The target is dihydrofolate reductase from Lachnospiraceae.

Target sequence: MILIAAVDSAWAIGKGGRLLVKIPRDQKLFLEETLGKTVIMGRKTFLDLPGQQPLYGRRNIVLSRSPEFAPKGVTVCHSIGEVLREVRELPRDEVFVCGGESIYRDFLPYADSAEITKIDYLYDGDRFFPNLDRDSEWELTRESEEETYFDLPFSFCRYERKSGGMRIE

Starting binder sequence: MSLSPAEQRARELARRFADEFEGLSVFADVFAQVMRDFINGEIEAENAWNGGEEFALAMPEEFSEEHRRQLDDAFEAYLEEQR

In silico complex, binder last:
Amino acid sequence: MILIAAVDSAWAIGKGGRLLVKIPRDQKLFLEETLGKTVIMGRKTFLDLPGQQPLYGRRNIVLSRSPEFAPKGVTVCHSIGEVLREVRELPRDEVFVCGGESIYRDFLPYADSAEITKIDYLYDGDRFFPNLDRDSEWELTRESEEETYFDLPFSFCRYERKSGGMRIE
Amino acid sequence: MSLSPAEQRARELARRFADEFEGLSVFADVFAQVMRDFINGEIEAENAWNGGEEFALAMPEEFSEEHRRQLDDAFEAYLEEQR
């Protein structure tokens, strides 16, 4: 299970329910990594997708406590345990957690790695990814060369959980 | 029931794009399949438009500004008609 996110210098992921910035190179990487695989997201994140439509070519799992939430083309789960059972037989490197804040926090114990796009800027964000640089269970294992979008520096980082993600039997 | 002119234009564009992009690259093949899935009624117009734009970002050398304008114009017109 892989967490995937873009964060600013303070590990912010969004403001007012929206992404801080859209970087085409990061959108391309997200597509390359997730195509043909499984994506897990919260209801709020799903409703913020363009047109409130599932991501094409991926198995979309949405975690929602709302019993009436049933969009077409989506697998709806009502608990973390239900999600974990749904993906139990899938290759763990083919399951991606895509946010938001509460979903990243809730799935952090179960994740093996995190693919983090680090944007070298400080936005006024109100939603955050757990700061892995301050988590002793996590280690930065790869960092790309710096790229720019206009004058905005960013890099792709891989973090790995030292003991691996928890499993459900 | 006959197709409206906006729906006919969106379906005709999708057919042309499917034929034009198939075989150019891995992402162009998936883009072509998005267009075919729309033509075949497997996905709705809004999903085809959003999916098409996502894969277009992955093939900037194959997918021109003119292609983007055509995609947006045809699908926006069709979706406006459905309101």
């Amino acid at each position: 299970m892989i967490l995937i996110a873009a964060v600013d210098s303070a590990w912010a992921i969004g403001k007012g329910g929206r992404l801080l910035v859209k970087i085409p190179r990061d959108q391309k990487l997200f597509l390359e990594e997730t195509l043909g695989k499984t994506v897990i997201m919260g209801r709020k994140t799903f409703l913020d997708l363009p047109g409130q439509q599932p991501l094409y070519g991926r198995r979309n799992i949405v975690l929602s406590r709302s019993p009436e939430f049933a969009p077409k083309g989506v697998t709806v789960c009502h608990s973390i345990g239900e999600v974990l059972r749904e993906v139990r037989e899938l290759p763990r490197d083919e399951v991606f957690v895509c946010g938001g804040e509460s979903i990243y926090r809730d799935f952090l114990p179960y994740a093996d790695s995190a693919e983090i796009t680090k944007i070298d800027y400080l936005y006024d964000g109100d939603r955050f990814f757990p700061n892995l640089d301050r988590d002793s269970e996590w280690e930065l294992t790869r960092e790309s060369e710096e790229e720019t979008y206009f004058d905005l520096p960013f890099s792709f980082c891989r973090y790995e959980r030292k003991s691996g993600g928890m499993r459900i039997e | 029931m006959s197709l409206s002119p906006a729906e006919q234009r969106a379906r005709e564009l999708a057919r042309r794009f499917a034929d034009e992009f198939e075989g150019l690259s891995v992402f162009a093949d998936v883009f072509a399949q998005v267009m075919r899935d729309f033509i075949n009624g497997e996905i709705e117009a809004e999903n085809a438009w959003n999916g098409g734009e996502e894969f277009a970002l992955a093939m900037p050398e194959e997918f021109s500004e003119e292609h983007r304008r055509q995609l947006d114009d045809a699908f926006e017109a069709y979706l406006e008609e459905q309101r």

Every structure here, and every gain, loss or tie, is a computational estimate rather than a measurement.

## Round 1: positions 54 and 55

With asparagine in place of the binder's Glu54 and valine in place of its Phe55, would binding suffer? Yes, it is predicted to. In the starting design, both sit on helix 3 and touch the target's Leu31. Glu54 also forms a salt bridge with the target's Arg58, while Phe55 reaches its Leu35 and Tyr56. The variant finds no reliable pose, perhaps through lost charge, lost bulk or both.

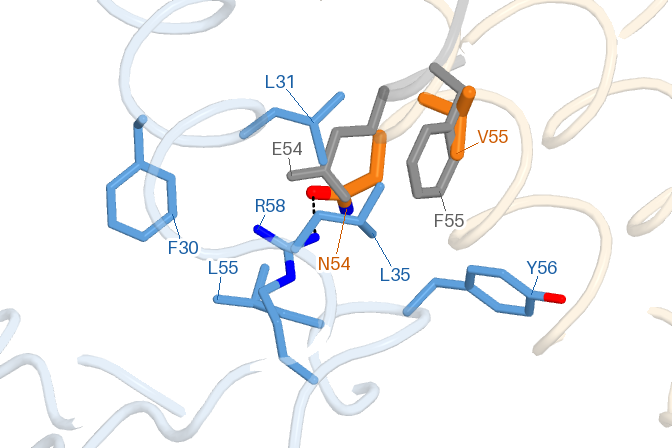
Binder replacements Asn54 and Val55 near the target's Leu31, Tyr56 and Arg58, with old side chains gray, new ones orange and target residues blue. Throughout, dashed lines are the polar contacts of just the one model drawn; the text goes by what most predictions agree on, which may be fewer bonds.

## Round 2: positions 51 and 54

Where does a binder with threonine in place of Gly51 and proline in place of Glu54 stand against the working design? Behind it in predicted binding, with no dependable pose. Gly51, on helix 3, only grazes the target's Tyr56. Threonine may crowd that spot, while proline forfeits the salt bridge and tends to disrupt helices.

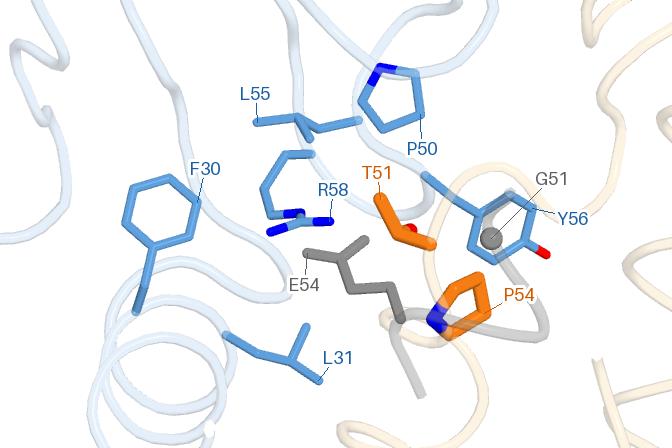
Binder replacements Thr51 and Pro54, laid onto the earlier design's pose, near the target's Leu31, Tyr56 and Arg58.

## Round 3: positions 57 and 58

Does it hurt to give the binder phenylalanine in place of Leu57 and histidine in place of Ala58? Yes, modelled binding suffers. On helix 3, Leu57 rests against the target's Gln27, and Ala58 brushes its Lys28 and Leu31. Rings may be too bulky here, though without a trustworthy pose that remains a guess.

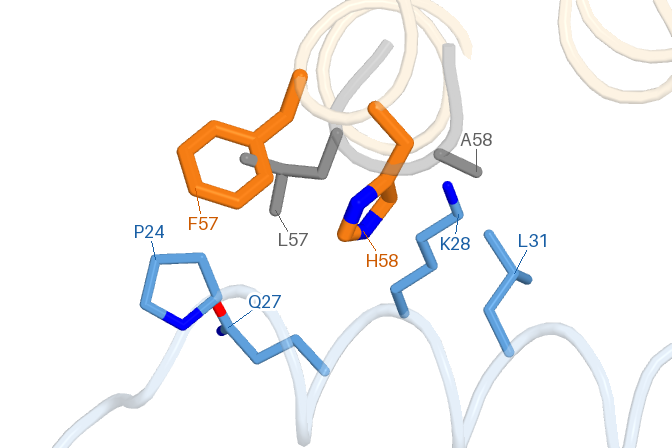
Binder replacements Phe57 and His58 near the target's Gln27, Lys28 and Leu31.

## Round 4: positions 47 and 57

Would you rate glutamine in place of the binder's Asn47, with aspartate in place of its Leu57, as positive, negative or null for predicted affinity? Positive, most likely. Gln47, on helix 3, keeps asparagine's contact with the target's Gln53 and adds a hydrogen bond to the backbone of its Pro54. Asp57 makes no lasting contact, and the binder's Glu46 loses the target's Gln53. Glutamine's longer reach may explain the gain, but neither replacement is tested alone. Both enter the working design.

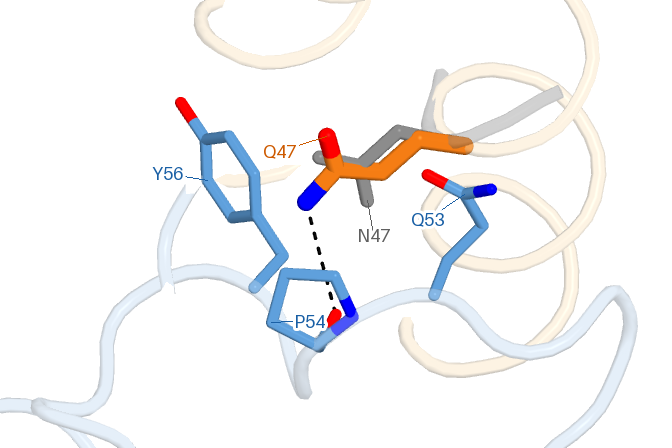
Binder replacement Gln47 near the target's Gln53, Pro54 and Tyr56.

## Round 5: positions 37 and 55

Does isoleucine in place of the binder's Asp37, with methionine in place of its Phe55, loosen its hold? Yes, the predicted hold is much reduced, and no convincing pose emerges. Asp37, on helix 2, hydrogen-bonds to the target's Tyr56, which isoleucine's side chain cannot do. Methionine stays hydrophobic but lacks the flat ring that meets the target's Leu31, Leu35 and Tyr56. Either loss could matter.

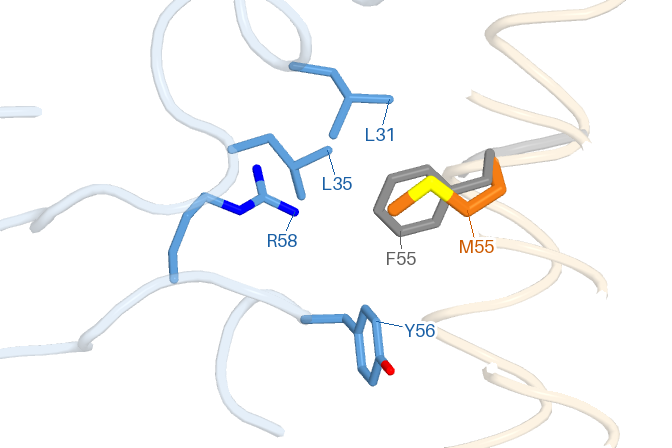
Binder replacement Met55 near the target's Leu31, Leu35 and Tyr56.

## Round 6: positions 33 and 55

If the binder had aspartate in place of Gln33 and histidine in place of Phe55, would binding suffer? Yes, badly, according to the prediction, which yields no reliable pose. Gln33, on helix 2, hardly reaches the target's Tyr56. Histidine keeps a ring at position 55, but a polar one, which may suit the target's leucines poorly. The added charge at position 33 could also contribute.

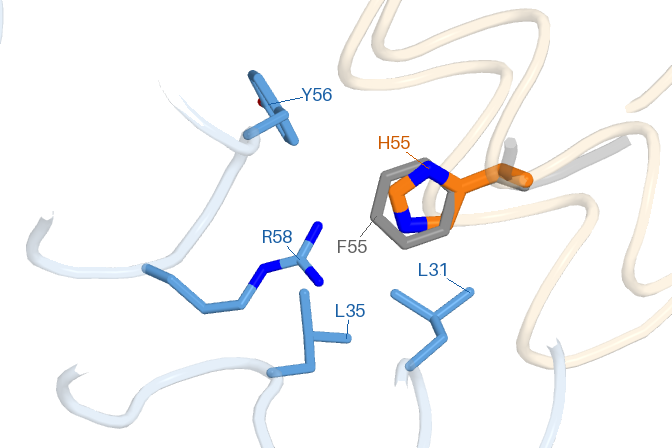
Binder replacement His55 near the target's Leu31, Leu35 and Tyr56.

## Round 7: positions 27 and 46

How does a binder with arginine in place of Phe27 and valine in place of Glu46 compare with the working design? It falls far behind in predicted binding and cannot be placed with confidence. Phe27, on helix 2, lies against the target's Leu31 and Glu32, while Glu46, on helix 3, touches its Gly51. Arginine brings charge to a partly greasy patch, and valine is a poorer helix former than glutamate. Both are plausible causes.

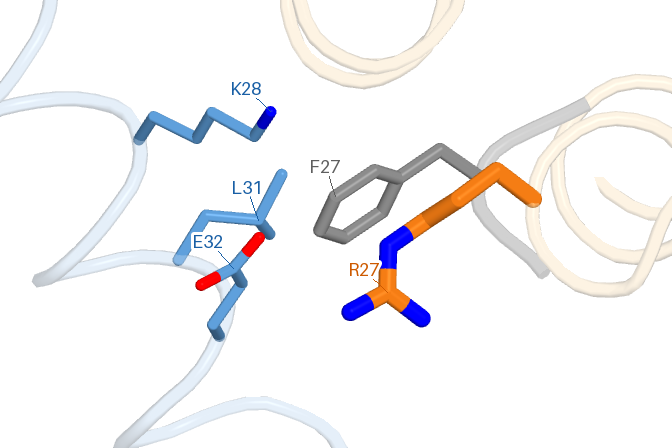
Binder replacement Arg27 near the target's Lys28, Leu31 and Glu32.

## Round 8: positions 47 and 54

Is there any harm in giving the binder asparagine in place of Gln47 and tyrosine in place of Glu54? Yes, computed binding suffers greatly, and the pose becomes uncertain. Asparagine returns to a side chain that lacked the hydrogen bond to the target's Pro54, and tyrosine cannot form a salt bridge with its Arg58. The starting design docks with Asn47, so suspicion leans toward tyrosine.

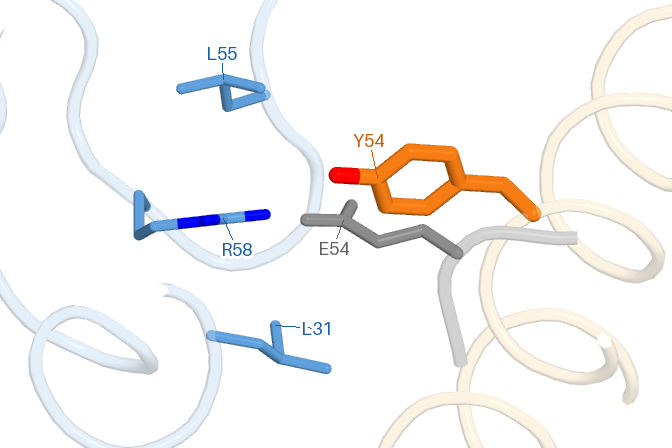
Binder replacement Tyr54 near the target's Leu31, Leu55 and Arg58.

## Round 9: positions 34 and 51

Is alanine in place of both the binder's Val34 and its Gly51 positive, negative or null for predicted affinity? Strongly positive, most likely. Ala34, on helix 2, keeps valine's contact with the target's Tyr56 and adds a backbone hydrogen bond to it. Ala51 now meets the same ring, where glycine had no lasting contact. Together, a smaller side chain and a slightly larger one seem to seat this tyrosine better.

Elsewhere, the binder's Gln47 gains the target's Tyr56, and its Asp57 forms a salt bridge with the target's Lys22. Binder Glu46 moves from the target's Gly51 to its Gln53, while binder Phe55 leaves the target's Leu31 and Leu35. Both alanines join the working design.

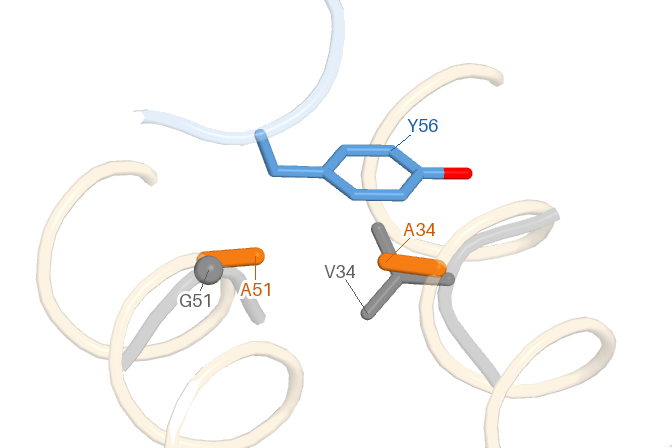
Binder replacements Ala34 and Ala51 beside the target's Tyr56.

## Round 10: position 27

Does leucine in place of the binder's Phe27 weaken its grip? No, the predicted grip becomes firmer. Phenylalanine by now touches the target's Lys28, Leu31, Glu32 and Leu35, whereas leucine keeps only Leu31 and Glu32. The binder's Asp57 also settles against the target's Lys22. A smaller hydrophobic side chain may simply fit better, despite touching less. The working design takes on Leu27.

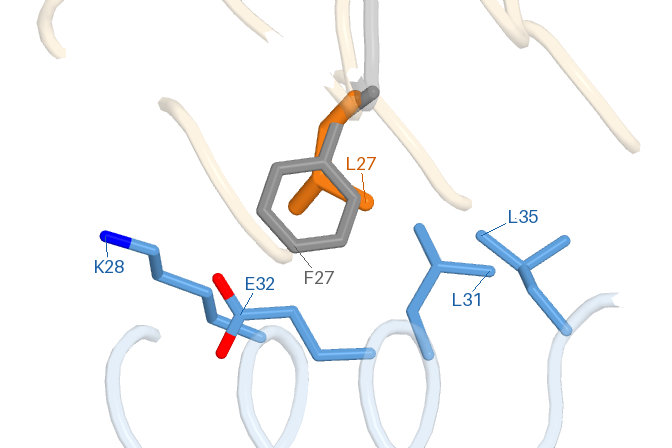
Binder replacement Leu27 near the target's Lys28, Leu31, Glu32 and Leu35.

## Round 11: positions 50 and 67

With glutamine in place of the binder's Asn50 and asparagine in place of its His67, would binding suffer? No, it is expected to hold about steady. Asn50, on helix 3, touches the target's Pro50 and hydrogen-bonds to its backbone. Glutamine still touches that proline, adds the target's Leu55 and bonds to the backbone of its Tyr56 instead, apparently an even trade. Position 67, on helix 4, has no lasting contact either way. Neither replacement is kept.

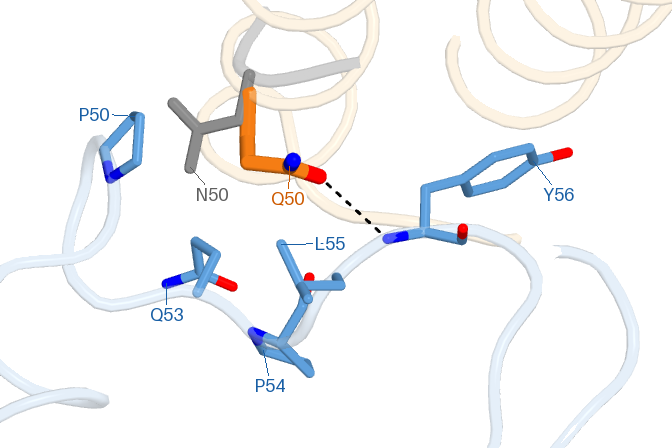
Binder replacement Gln50 near the target's Pro50, Leu55 and Tyr56.

## Round 12: position 50

Where does glutamine in place of the binder's Asn50 stand on its own? Roughly level with the working design in predicted binding. The hydrogen bond again moves from the backbone of the target's Pro50 to that of its Tyr56, and glutamine touches the target's Pro50, Gln53 and Leu55. Either amide seems to serve, and Asn50 stays.

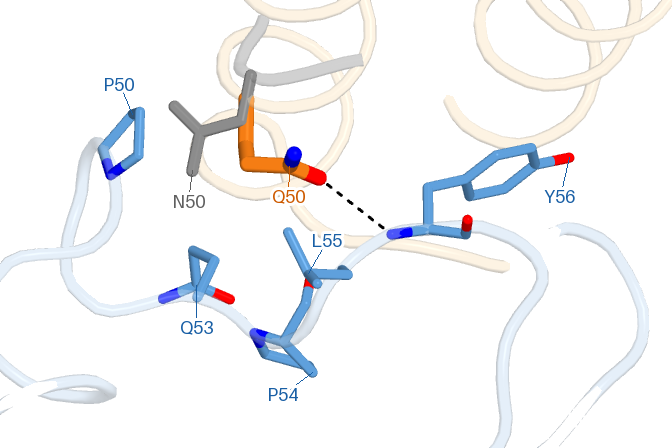
Binder replacement Gln50 near the target's Pro50, Gln53, Leu55 and Tyr56.

## Round 13: position 53

Would phenylalanine in place of the binder's Glu53 hurt? Yes, predicted binding suffers. Glu53, on helix 3, has no persistent target contact, and phenylalanine merely skims the target's Pro50. The binder's Leu27 loses the target's Leu31, although its Arg68 escapes a like-charge approach to the target's Lys22. The ring may disturb the fit while burying little of itself.

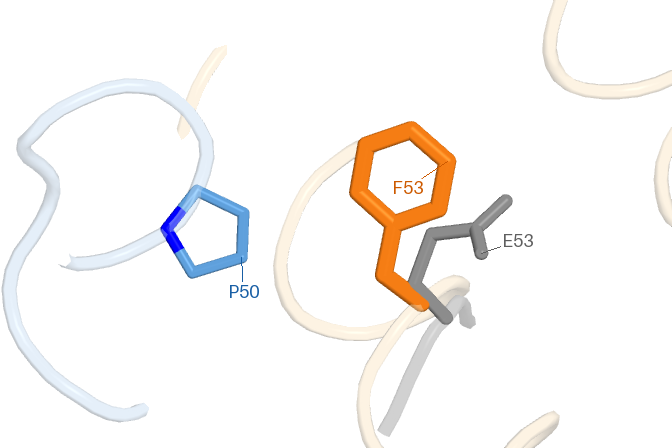
Binder replacement Phe53 near the target's Pro50.

## Round 14: positions 46 and 54

How would you rate aspartate in place of both the binder's Glu46 and its Glu54: positive, negative or null for predicted affinity? Negative, most likely. Asp46 still touches the target's Gln53 but loses glutamate's hydrogen bond to it. Asp54 scarcely reaches the target's Leu31 and Arg58, and the salt bridge is gone. The charges are unchanged, so reach appears to matter at one or both positions.

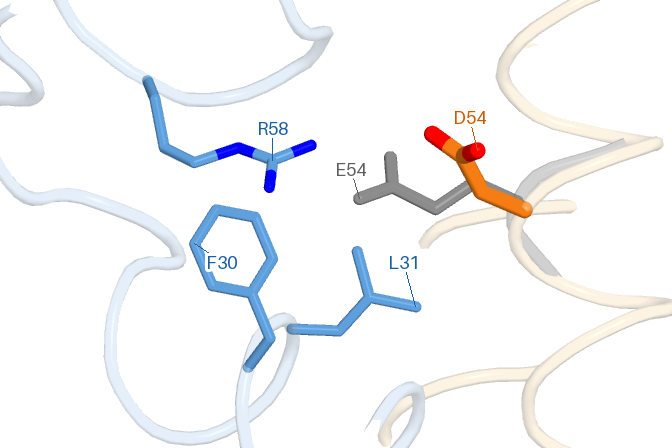
Binder replacement Asp54 near the target's Phe30, Leu31 and Arg58.

## Round 15: positions 57 and 58

Does tyrosine in place of the binder's Asp57, with isoleucine in place of its Ala58, reduce its hold? Yes, the modelled hold is far weaker. Tyrosine trades the salt bridge with the target's Lys22 for a hydrogen bond to that residue's backbone, and touches its Pro24 and Gln27. Isoleucine adds the target's Leu31 to alanine's contacts with its Gln27 and Lys28. Meanwhile, binder Leu27 loses target Glu32, and binder Pro60 loses target Pro24. Added bulk may shift the binder, compounding the lost charge pairing.

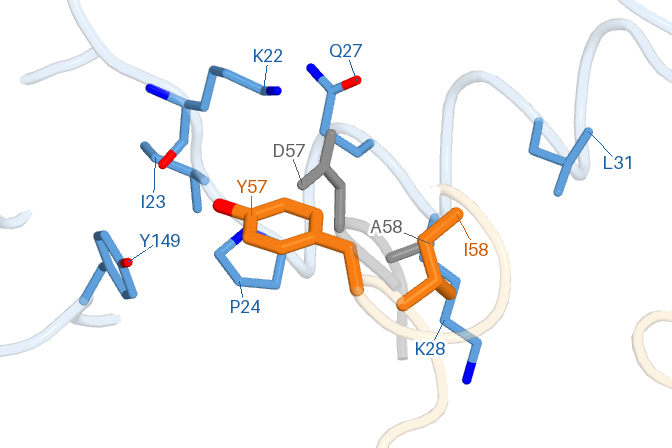
Binder replacements Tyr57 and Ile58 near the target's Lys22, Pro24, Gln27, Lys28 and Leu31.

## Round 16: position 47

If the binder carried arginine in place of Gln47, would binding suffer? Yes, the predicted loss is large. Glutamine lies against the target's Gln53 and Tyr56 and hydrogen-bonds to the backbone of its Pro54. Arginine only brushes this loop, and the binder's Asp57 loses its close packing against the target's Lys22. A long, charged side chain seems to fit poorly where the neutral amide sits well.

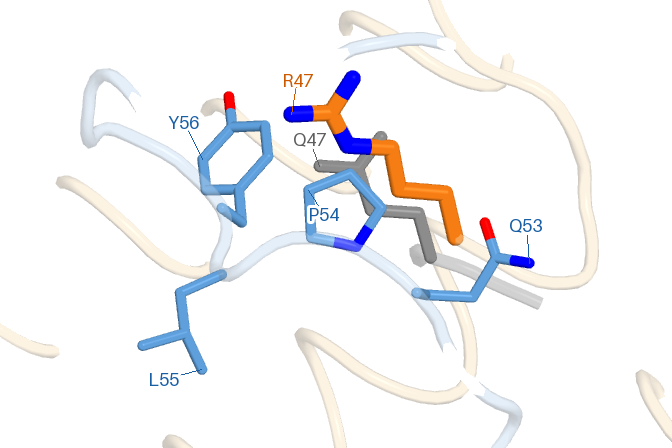
Binder replacement Arg47 near the target's Gln53, Pro54, Leu55 and Tyr56.

## What this target wants

The best design comes from round 10 and carries Leu27, Ala34, Gln47, Ala51 and Asp57. It has a confidently modelled interface and is predicted to bind far better than the starting design.

Final binder sequence: MSLSPAEQRARELARRFADEFEGLSVLADVFAQAMRDFINGEIEAEQAWNAGEEFADAMPEEFSEEHRRQLDDAFEAYLEEQR

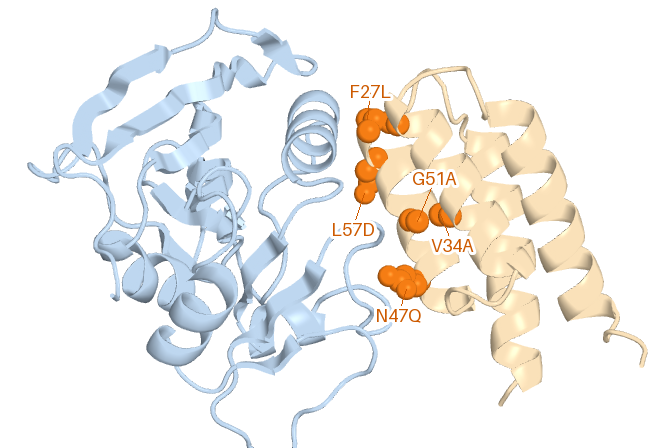
The whole final complex, with the target pale blue, the binder pale orange and side chains that differ from the start as orange spheres.

The predictions favor a close fit around the target's Tyr56, with alanines at binder positions 34 and 51, hydrophobic support from Val30 and Ile43, and a hydrogen bond from Asp37. Along the same target loop, they favor binder side chains that can hydrogen-bond: glutamate at 46, glutamine at 47, and asparagine or glutamine at 50.

Against the target's Leu31 and Glu32, leucine is preferred to phenylalanine at binder position 27. Acidic residues appear to suit the target's nearby positive charges, with the binder's Glu54 reaching target Arg58 and its Asp57 meeting target Lys22.

The predictions disfavor arginine at binder position 47, phenylalanine at 53, and bulky pairs at 57 and 58. Every variant replacing the binder's Glu54 or Phe55 also fares worse, though always with a second replacement present. Keeping both is the cautious choice, even though Phe55 is not among the final design's steady contacts.